Designing a minibinder against a copper amine oxidase-like N-terminal domain

The target is a copper amine oxidase-like N-terminal domain-containing protein from Eubacteriales bacteria.

Target sequence: MKRKLALWGVIALTLSSLLGTVWAANKLYPIKASLNNNYKYTLDGKQIMKNVPAIIYNNQVYAPIYNLAKDLGYSVTVTESETNLVKSTTSTPTTPAQPSDTVTIDRAQIIAINFADDTVTVVPAGKSTDTKNQIVLKVTPETAIQNSKNKKAYKLSDLNTGIDVKVVHSSAMTKSIPPQTTAYSITIL

Starting binder, 66 residues: NFLLLYDGLPPLDLEEGEVRTSPQRVFILRRDDDGNLRIVAEPARVEIRKVNGKYEVTLFVPALPQ

In silico complex, binder last:
Amino acid sequence: MKRKLALWGVIALTLSSLLGTVWAANKLYPIKASLNNNYKYTLDGKQIMKNVPAIIYNNQVYAPIYNLAKDLGYSVTVTESETNLVKSTTSTPTTPAQPSDTVTIDRAQIIAINFADDTVTVVPAGKSTDTKNQIVLKVTPETAIQNSKNKKAYKLSDLNTGIDVKVVHSSAMTKSIPPQTTAYSITIL
Amino acid sequence: NFLLLYDGLPPLDLEEGEVRTSPQRVFILRRDDDGNLRIVAEPARVEIRKVNGKYEVTLFVPALPQ
């Protein structure tokens, strides 16, 4: 139908077409690569990024930026125009149960999911959906997406708008409206 | 000319012959209008297929800088 399903289908296709209206103009070229699940990353002779796969293409290693930056002592912020690596400011090397660089939202509602840039927009419980209350969560390969009732790993495509989630995100937020930040976990409630 | 990194992959639990496609980003060095190098996140896609017990990966990436 042209009503909500067609509108949502058209919005999804149009959003992909609008965001990637130039997806034909943003030409994507297929490259064949291999996956190495046993790749060893080392920093000054010490292993880092344990159990993190590597993608190998043309004798070059492609590694996940968030895992790498984290183990180098950097955080990553991504905006529309900039990827910025910022040295982590904690003087102490450990953050177990440490809230210093994380923020927890015990309950928020997902109001939008953007697969082109892997973001999830949430509004904390009890707030309106006005843009000023929105928080854009960047979903990364390190982001744990899970259901509170089982141990099954979930992916971004398993999330739906309208559901309630618990969110743990970086305290580093952009100054945009709505602000953007990195999600460390999204738990379906 | 240095393609640095991607977001990473979800857990790999594919059955033999299963194909999984996921949106991704690649982080590429590009020159801006002032000639400065910047790391730019650009849209990409990954396709993962389990063949003979091993994972084959196809990345769909934008044109790489020279």
């Amino acid at each position: 139908m042209k009503r909500k399903l067609a509108l949502w289908g058209v919005i999804a296709l149009t959003l992909s077409s609008l965001l990637g209206t130039v997806w034909a103009a943003n030409k994507l070229y297929p490259i064949k690569a291999s996956l190495n699940n046993n790749y060893k990353y080392t920093l000054d002779g010490k292993q880092i990024m344990k159990n993190v796969p590597a993608i190998i293409y043309n004798n070059q290693v492609y590694a996940p930026i968030y895992n790498l930056a984290k183990d180098l002592g950097y955080s990553v912020t991504v905006t529309e125009s900039e990827t910025n690596l910022v040295k982590s400011t904690t003087s102490t090397p450990t953050t177990p149960a440490q809230p210093s660089d994380t923020v927890t939202i015990d309950r928020a509602q997902i109001i939008a999911i953007n697969f082109a840039d892997d973001t999830v927009t949430v509004v904390p419980a009890g707030k309106s959906t006005d843009t000023k209350n929105q928080i854009v969560l960047k979903v990364t390969p390190e982001t744990a997406i899970q259901n509170s009732k089982n141990k099954k790993a979930y992916k971004l495509s398993d999330l739906n708008t309208g559901i309630d989630v618990k969110v743990v995100h970086s305290s580093a937020m952009t100054k945009s409206i709505p602000p953007q930040t990195t999600a460390y976990s999204i738990t379906i409630l | 000319n240095f393609l640095l990194l991607y977001d990473g992959l979800p857990p790999l639990d594919l059955e033999e012959g299963e194909v999984r496609t996921s949106p991704q980003r690649v982080f590429i060095l590009r020159r801006d209008d002032d000639g400065n190098l910047r790391i730019v996140a650009e849209p990409a896609r990954v396709e993962i297929r389990k063949v003979n017990g091993k994972y084959e990966v196809t990345l769909f990436v934008p044109a790489l800088p020279q």

The site combines exposed strand edges with hydrophobic side chains. The binder's fourth strand pairs with the target backbone from Tyr29 to Ala33, and its first strand pairs with target Ala63 and Ile65. Every structure and binding effect here is predicted by computation, and none is measured. Mutations are always in the binder, and target residues are identified as such.

1. Probably, Gly8→Asp, Pro23→Tyr, Val57→Ile and Phe60→Ala leave the binder binding less tightly. Val57 pairs with target Ala33 and packs against Leu35, while Phe60 covers target Leu28 and Pro30; the other positions make little contact. The variant has no reliable pose, and no single mutation can be blamed.

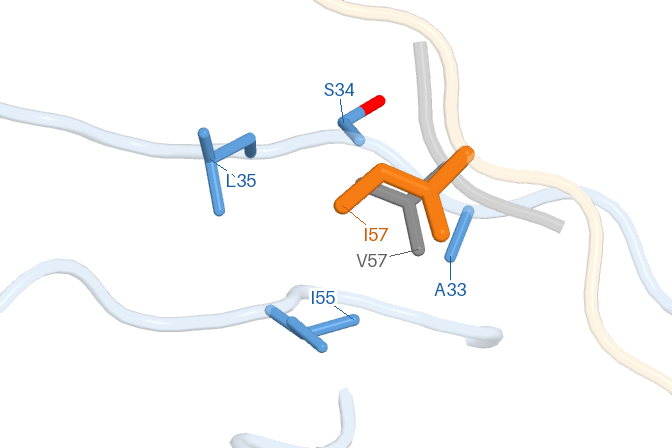
Val57→Ile near target Ala33, Leu35 and Ile55, with the old side chain gray, the new one orange and target residues blue. Here and below, any dashes link polar atoms that lie close in one sampled model; the text follows the consensus of the predictions, so the two can differ.

2. As a result of Arg25→Ile, Phe27→Ala, Ala44→Leu and Tyr55→Met, predicted affinity decreases. Phe27 rests on target Ile65 and Thr83, and Tyr55 on target Leu35, whereas Arg25 and Ala44 only graze the surface. Losing both rings may remove useful packing, though the new pose is uncertain.

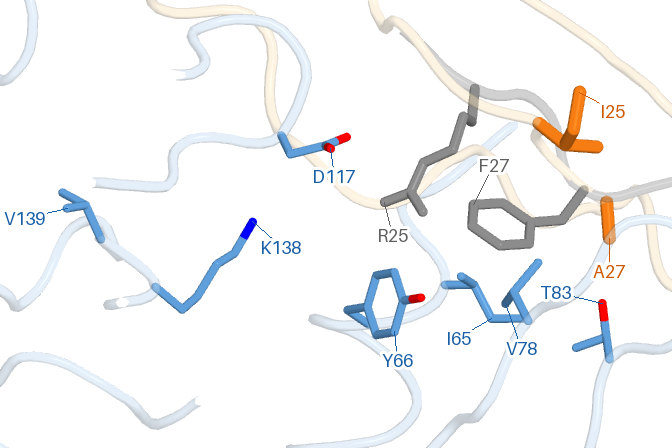
Arg25→Ile and Phe27→Ala near target Ile65, Tyr66, Val78 and Thr83.

3. The variant with Leu4→Tyr, Gly8→Asn, Val26→Leu and Phe60→Ser is predicted to perform better than the best design so far, and replaces it. The pose shifts, and positions that had little or no contact engage. Tyr4 packs on target Gln60 and Tyr62, with backbone hydrogen bonds to target Val61 and Ala63. Asn8 lies against target Tyr66 and Phe115 and hydrogen-bonds to the Ile113 backbone, while Leu26 reaches target Tyr62. Ser60 keeps target Leu28 but loses Pro30. Binder Phe2 and Asp7 also gain backbone bonds, so longer strand pairing plausibly contributes, but the mutations share the credit.

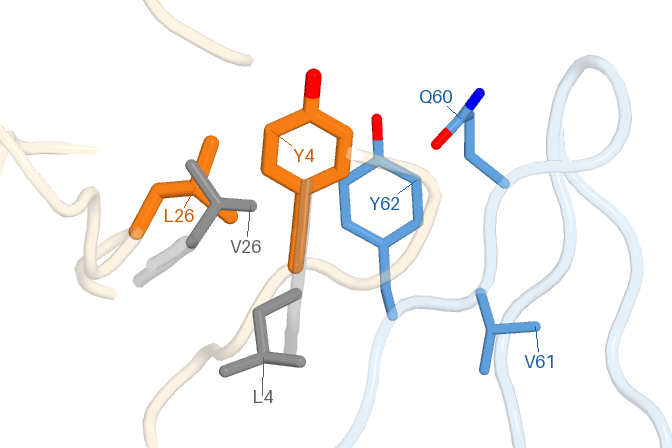
Leu4→Tyr and Val26→Leu near target Gln60, Val61 and Tyr62.

4. Relative to the best design so far, Asp7→Glu, Phe27→Leu and Pro43→Asp make the modelled interaction much weaker. Asp7 bonds to the target's Ile65 backbone and packs on Tyr66, Phe27 spans target Ile65, Val78 and Thr83, and Pro43 is peripheral. Leucine may cover less of that patch than a ring does, but no dependable pose confirms this.

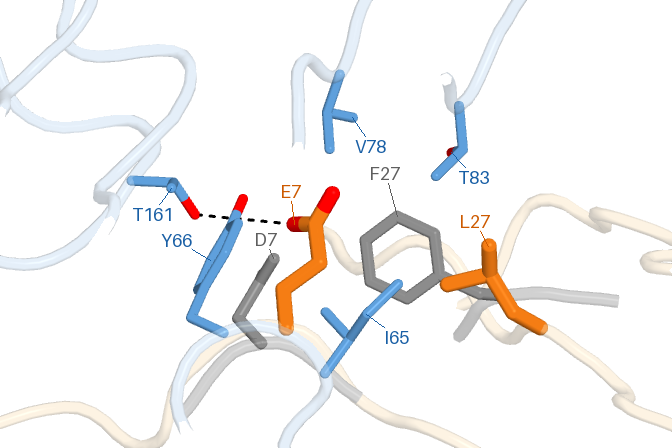
Phe27→Leu and Asp7→Glu near target Ile65, Tyr66, Val78 and Thr83.

5. Probably, Phe2→Tyr, Leu5→Asn, Ser22→Pro and Ala63→Val leave the binder binding far less tightly. Leu5 sits against target Ala63, Ile65 and Leu68, a nonpolar patch ill suited to an amide. Proline could also disrupt the second strand, where Ser22 hydrogen-bonds to target Asn160. Both are inferences, since the variant cannot be placed confidently.

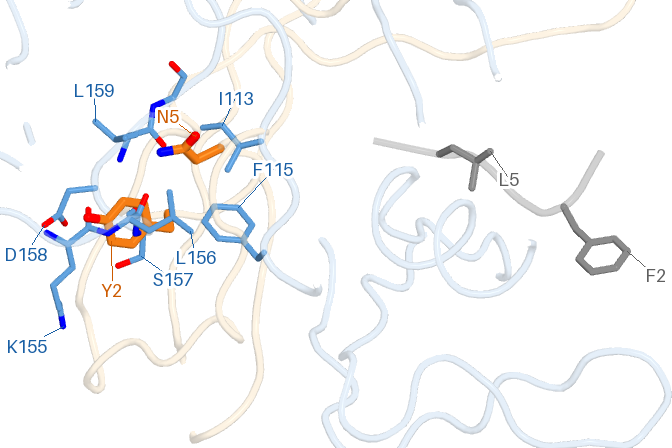
Leu5→Asn and Phe2→Tyr, overlaid on the earlier pose, with target Ile113, Phe115 and Lys155 to Asn160.

6. As a result of Leu12→Ser, predicted affinity falls sharply. Leu12, in a loop, packs on target Leu35. With serine, no convincing pose remains, suggesting that a small polar group cannot replace this hydrophobic contact.

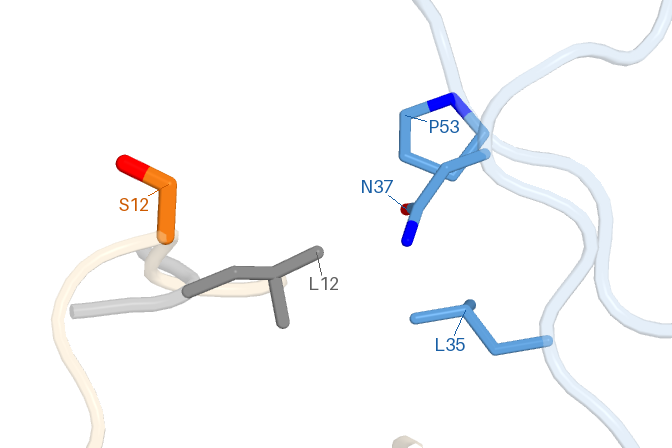
Leu12→Ser, overlaid on the earlier pose, near target Leu35, Asn37 and Pro53.

7. The Pro11→Leu variant is predicted to perform worse than the best design so far. Pro11 packs on target Ser157, whereas leucine merely brushes target Leu35. The pose moves: binder Leu12 and Asp13 reach target Tyr154, while binder residues 2 to 4 lose their contacts with target Val61. Proline's rigidity may help position this loop.

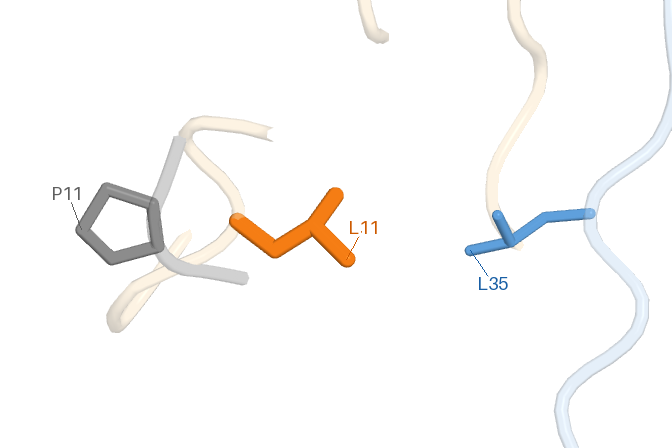
Pro11→Leu near target Leu35, with the old binder overlaid on the new pose.

8. Phe2→Met, Leu5→Ala, Ala44→Arg and Leu59→Gln make the modelled interaction much weaker. Leu59 pairs with target Ile31 and packs on it, Ile55 and Tyr62. Making it polar while trimming Leu5 probably weakens hydrophobic packing along both paired strands, although no trustworthy pose emerges.

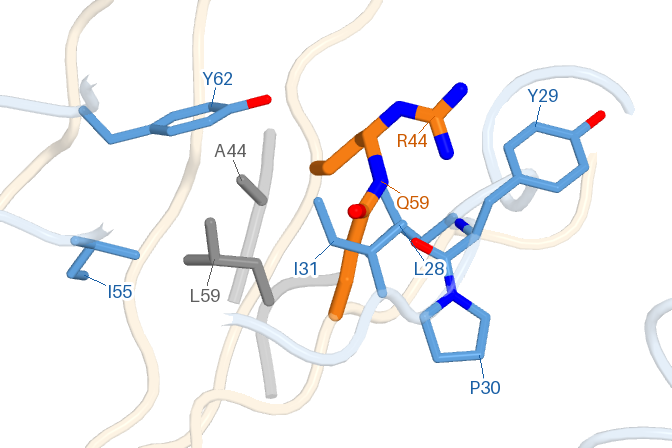
Leu59→Gln and Ala44→Arg, overlaid on the earlier pose, near target Leu28, Ile31, Ile55 and Tyr62.

9. Probably, Ala44→Glu, Val46→Tyr and Val61→Arg leave the binder binding far less tightly. Binder Val61 pairs with target Tyr29 and packs on Ile31, while Ala44 and Val46 only skim target Leu28 and Ile55, respectively. Charges may fit poorly on this nonpolar surface, but the pose is unresolved and the effects are inseparable.

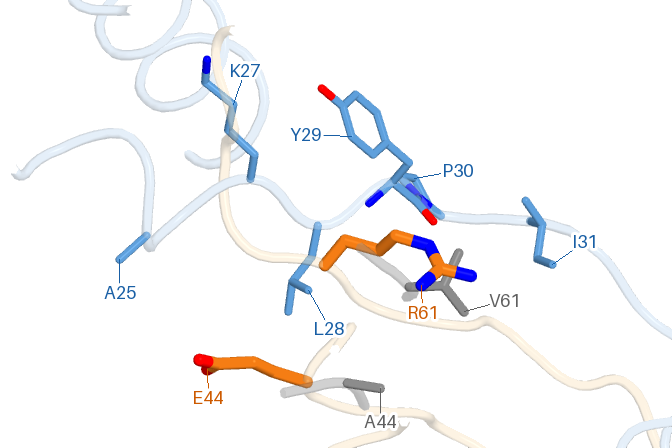
Val61→Arg and Ala44→Glu, overlaid on the earlier pose, near target Leu28, Tyr29, Pro30 and Ile31.

10. As a result of Leu12→Phe, predicted affinity decreases. Leucine's contact with target Leu35 gives way to an uncertain pose. Phenylalanine is also hydrophobic, so together with the serine result this suggests that size and shape matter too.

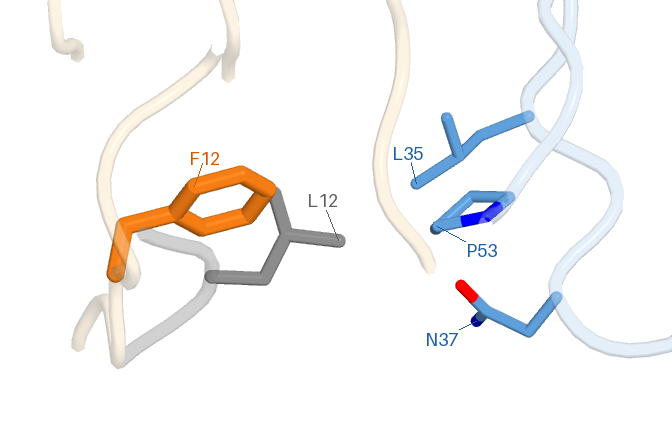
Leu12→Phe, overlaid on the earlier pose, near target Leu35, Asn37 and Pro53.

11. The variant with Leu3→Ile, Tyr4→Ala and Arg49→Lys is predicted to perform worse than the best design so far. Leu3 packs on target Val61, Tyr4 covers target Gln60 and Tyr62, and Arg49 has no lasting contact. Removing the ring is a plausible cause, though the variant lacks a reliable pose.

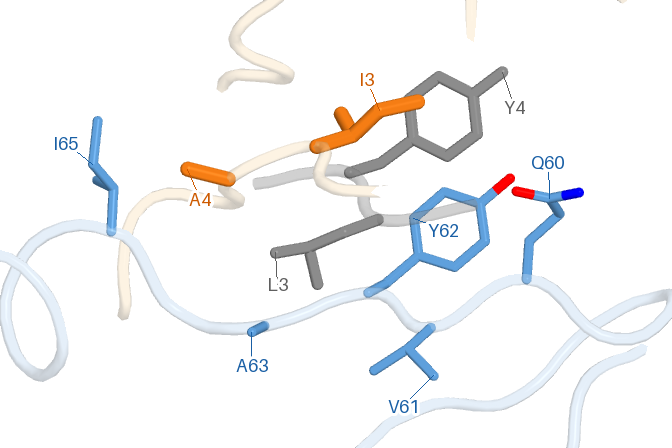
Tyr4→Ala and Leu3→Ile, overlaid on the earlier pose, near target Gln60, Val61 and Tyr62.

12. Tyr4→Leu makes the modelled interaction weaker. This restores the starting residue alone, and the pose becomes doubtful. Tyrosine therefore matters in this background, probably because its broad ring covers target Gln60 and Tyr62 better than leucine or alanine can.

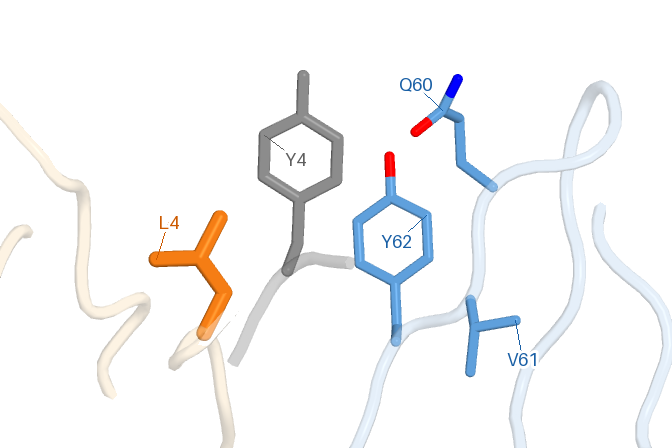
Tyr4→Leu, overlaid on the earlier pose, near target Gln60, Val61 and Tyr62.

13. Probably, Val46→Met leaves the binder binding far more tightly, and this becomes the best design so far. Valine on the third strand hardly reaches target Ile55, whereas methionine packs against it. A longer, flexible, nonpolar chain seems to fill the gap. Binder Asn8 also gains target Asn114. The gain comes despite binder Tyr55 leaving target Leu35 and binder Arg20 approaching the like-charged target Lys155.

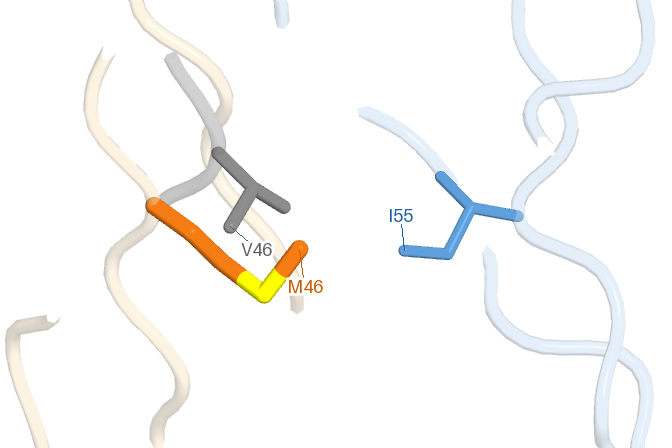
Val46→Met beside target Ile55.

14. As a result of Leu12→Trp, Val57→Tyr and Ala63→Asn, predicted affinity drops steeply. Leu12 and Val57 both pack on target Leu35, Val57 also meets target Ile55, and binder Ala63 touches target Trp23. The larger rings may crowd the Leu35 patch, but no credible pose shows how.

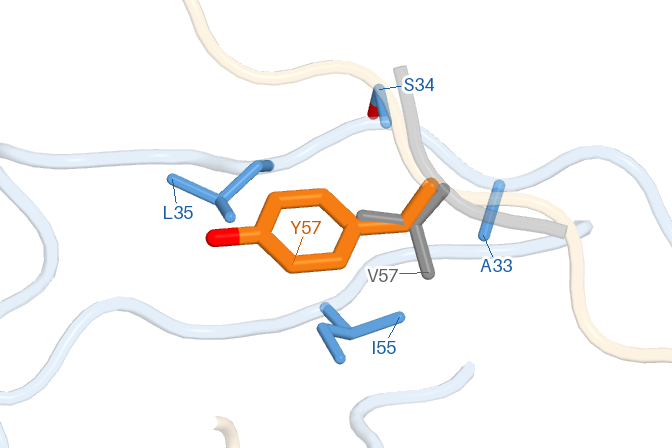
Val57→Tyr, overlaid on the earlier pose, near target Ala33, Leu35 and Ile55.

15. The Tyr6→Val variant is predicted to perform far worse than the best design so far. Tyr6 packs on target Ile55, Tyr62, Ala63 and Pro64, of which valine keeps only Tyr62. The pose shifts, bringing binder Leu9 onto target Ile55 and releasing binder residues 2 to 4 from target Val61. Backbone bonds to target Ala63 and Ile65 survive, suggesting that strand pairing cannot compensate for the lost ring.

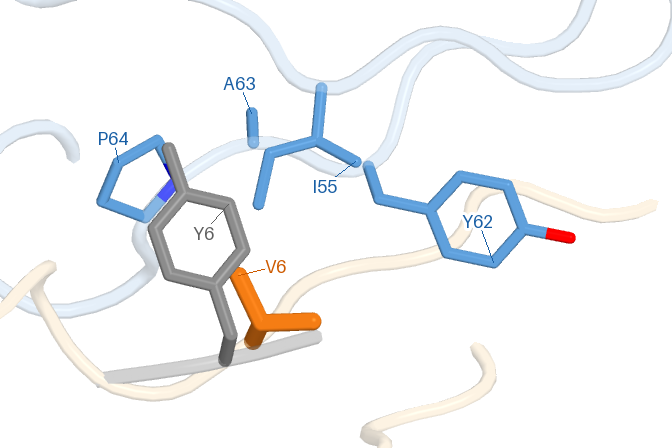
Tyr6→Val near target Ile55, Tyr62, Ala63 and Pro64.

16. Asn1→Gln, Glu16→Asp and Leu29→Ala make the modelled interaction stronger, and are kept. None of the new residues contacts the target steadily, and Leu29's packing on target Leu18 disappears. Binder Val61 gains packing on target Ile31, while binder residues 2 to 4 lose target Val61. These contacts do not explain the improvement, and they caution against blaming that same loss for trials 7 and 15.

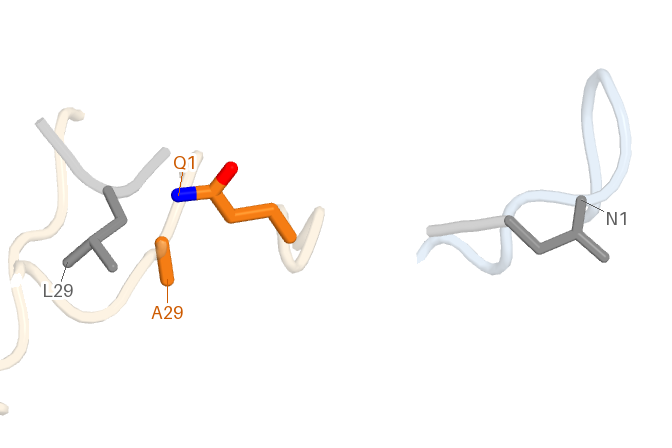
Asn1→Gln and Leu29→Ala, with the old binder overlaid on the new pose and no target residue close enough to draw.

The best design overall carries the mutations of trials 3, 13 and 16. It has a confidently modelled interface and is predicted to bind far better than the start.

Final sequence: QFLYLYDNLPPLDLEDGEVRTSPQRLFIARRDDDGNLRIVAEPARMEIRKVNGKYEVTLSVPALPQ

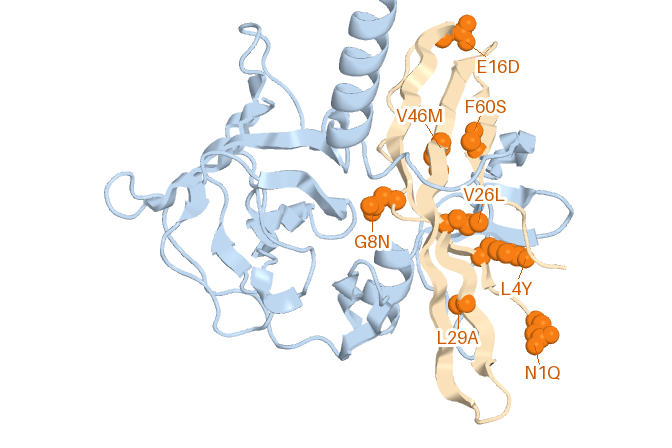
The final complex, with the target pale blue, the binder pale orange and side chains that differ from the start as orange spheres.

The predictions favor a binder that pairs with both target strand edges and covers the nonpolar surface beside them. Single mutations support aromatic Tyr4 and Tyr6 around target Tyr62, a long flexible Met46 on target Ile55, a medium aliphatic Leu12 on target Leu35, and a rigid Pro11 by target Ser157. Combined mutations suggest, less firmly, keeping Leu5 and Phe27 hydrophobic near target Ile65, Val57 compact by target Leu35, and Leu59 and Val61 nonpolar over target Ile31. Polar contacts complete the final model, with Asn8 bonding to the target's Ile113 and Phe115 backbone and Asp13 forming a salt bridge with target Lys155. The predictions disfavor shrinking the tyrosines, putting polar or charged groups on the hydrophobic patches, and crowding target Leu35 with large rings.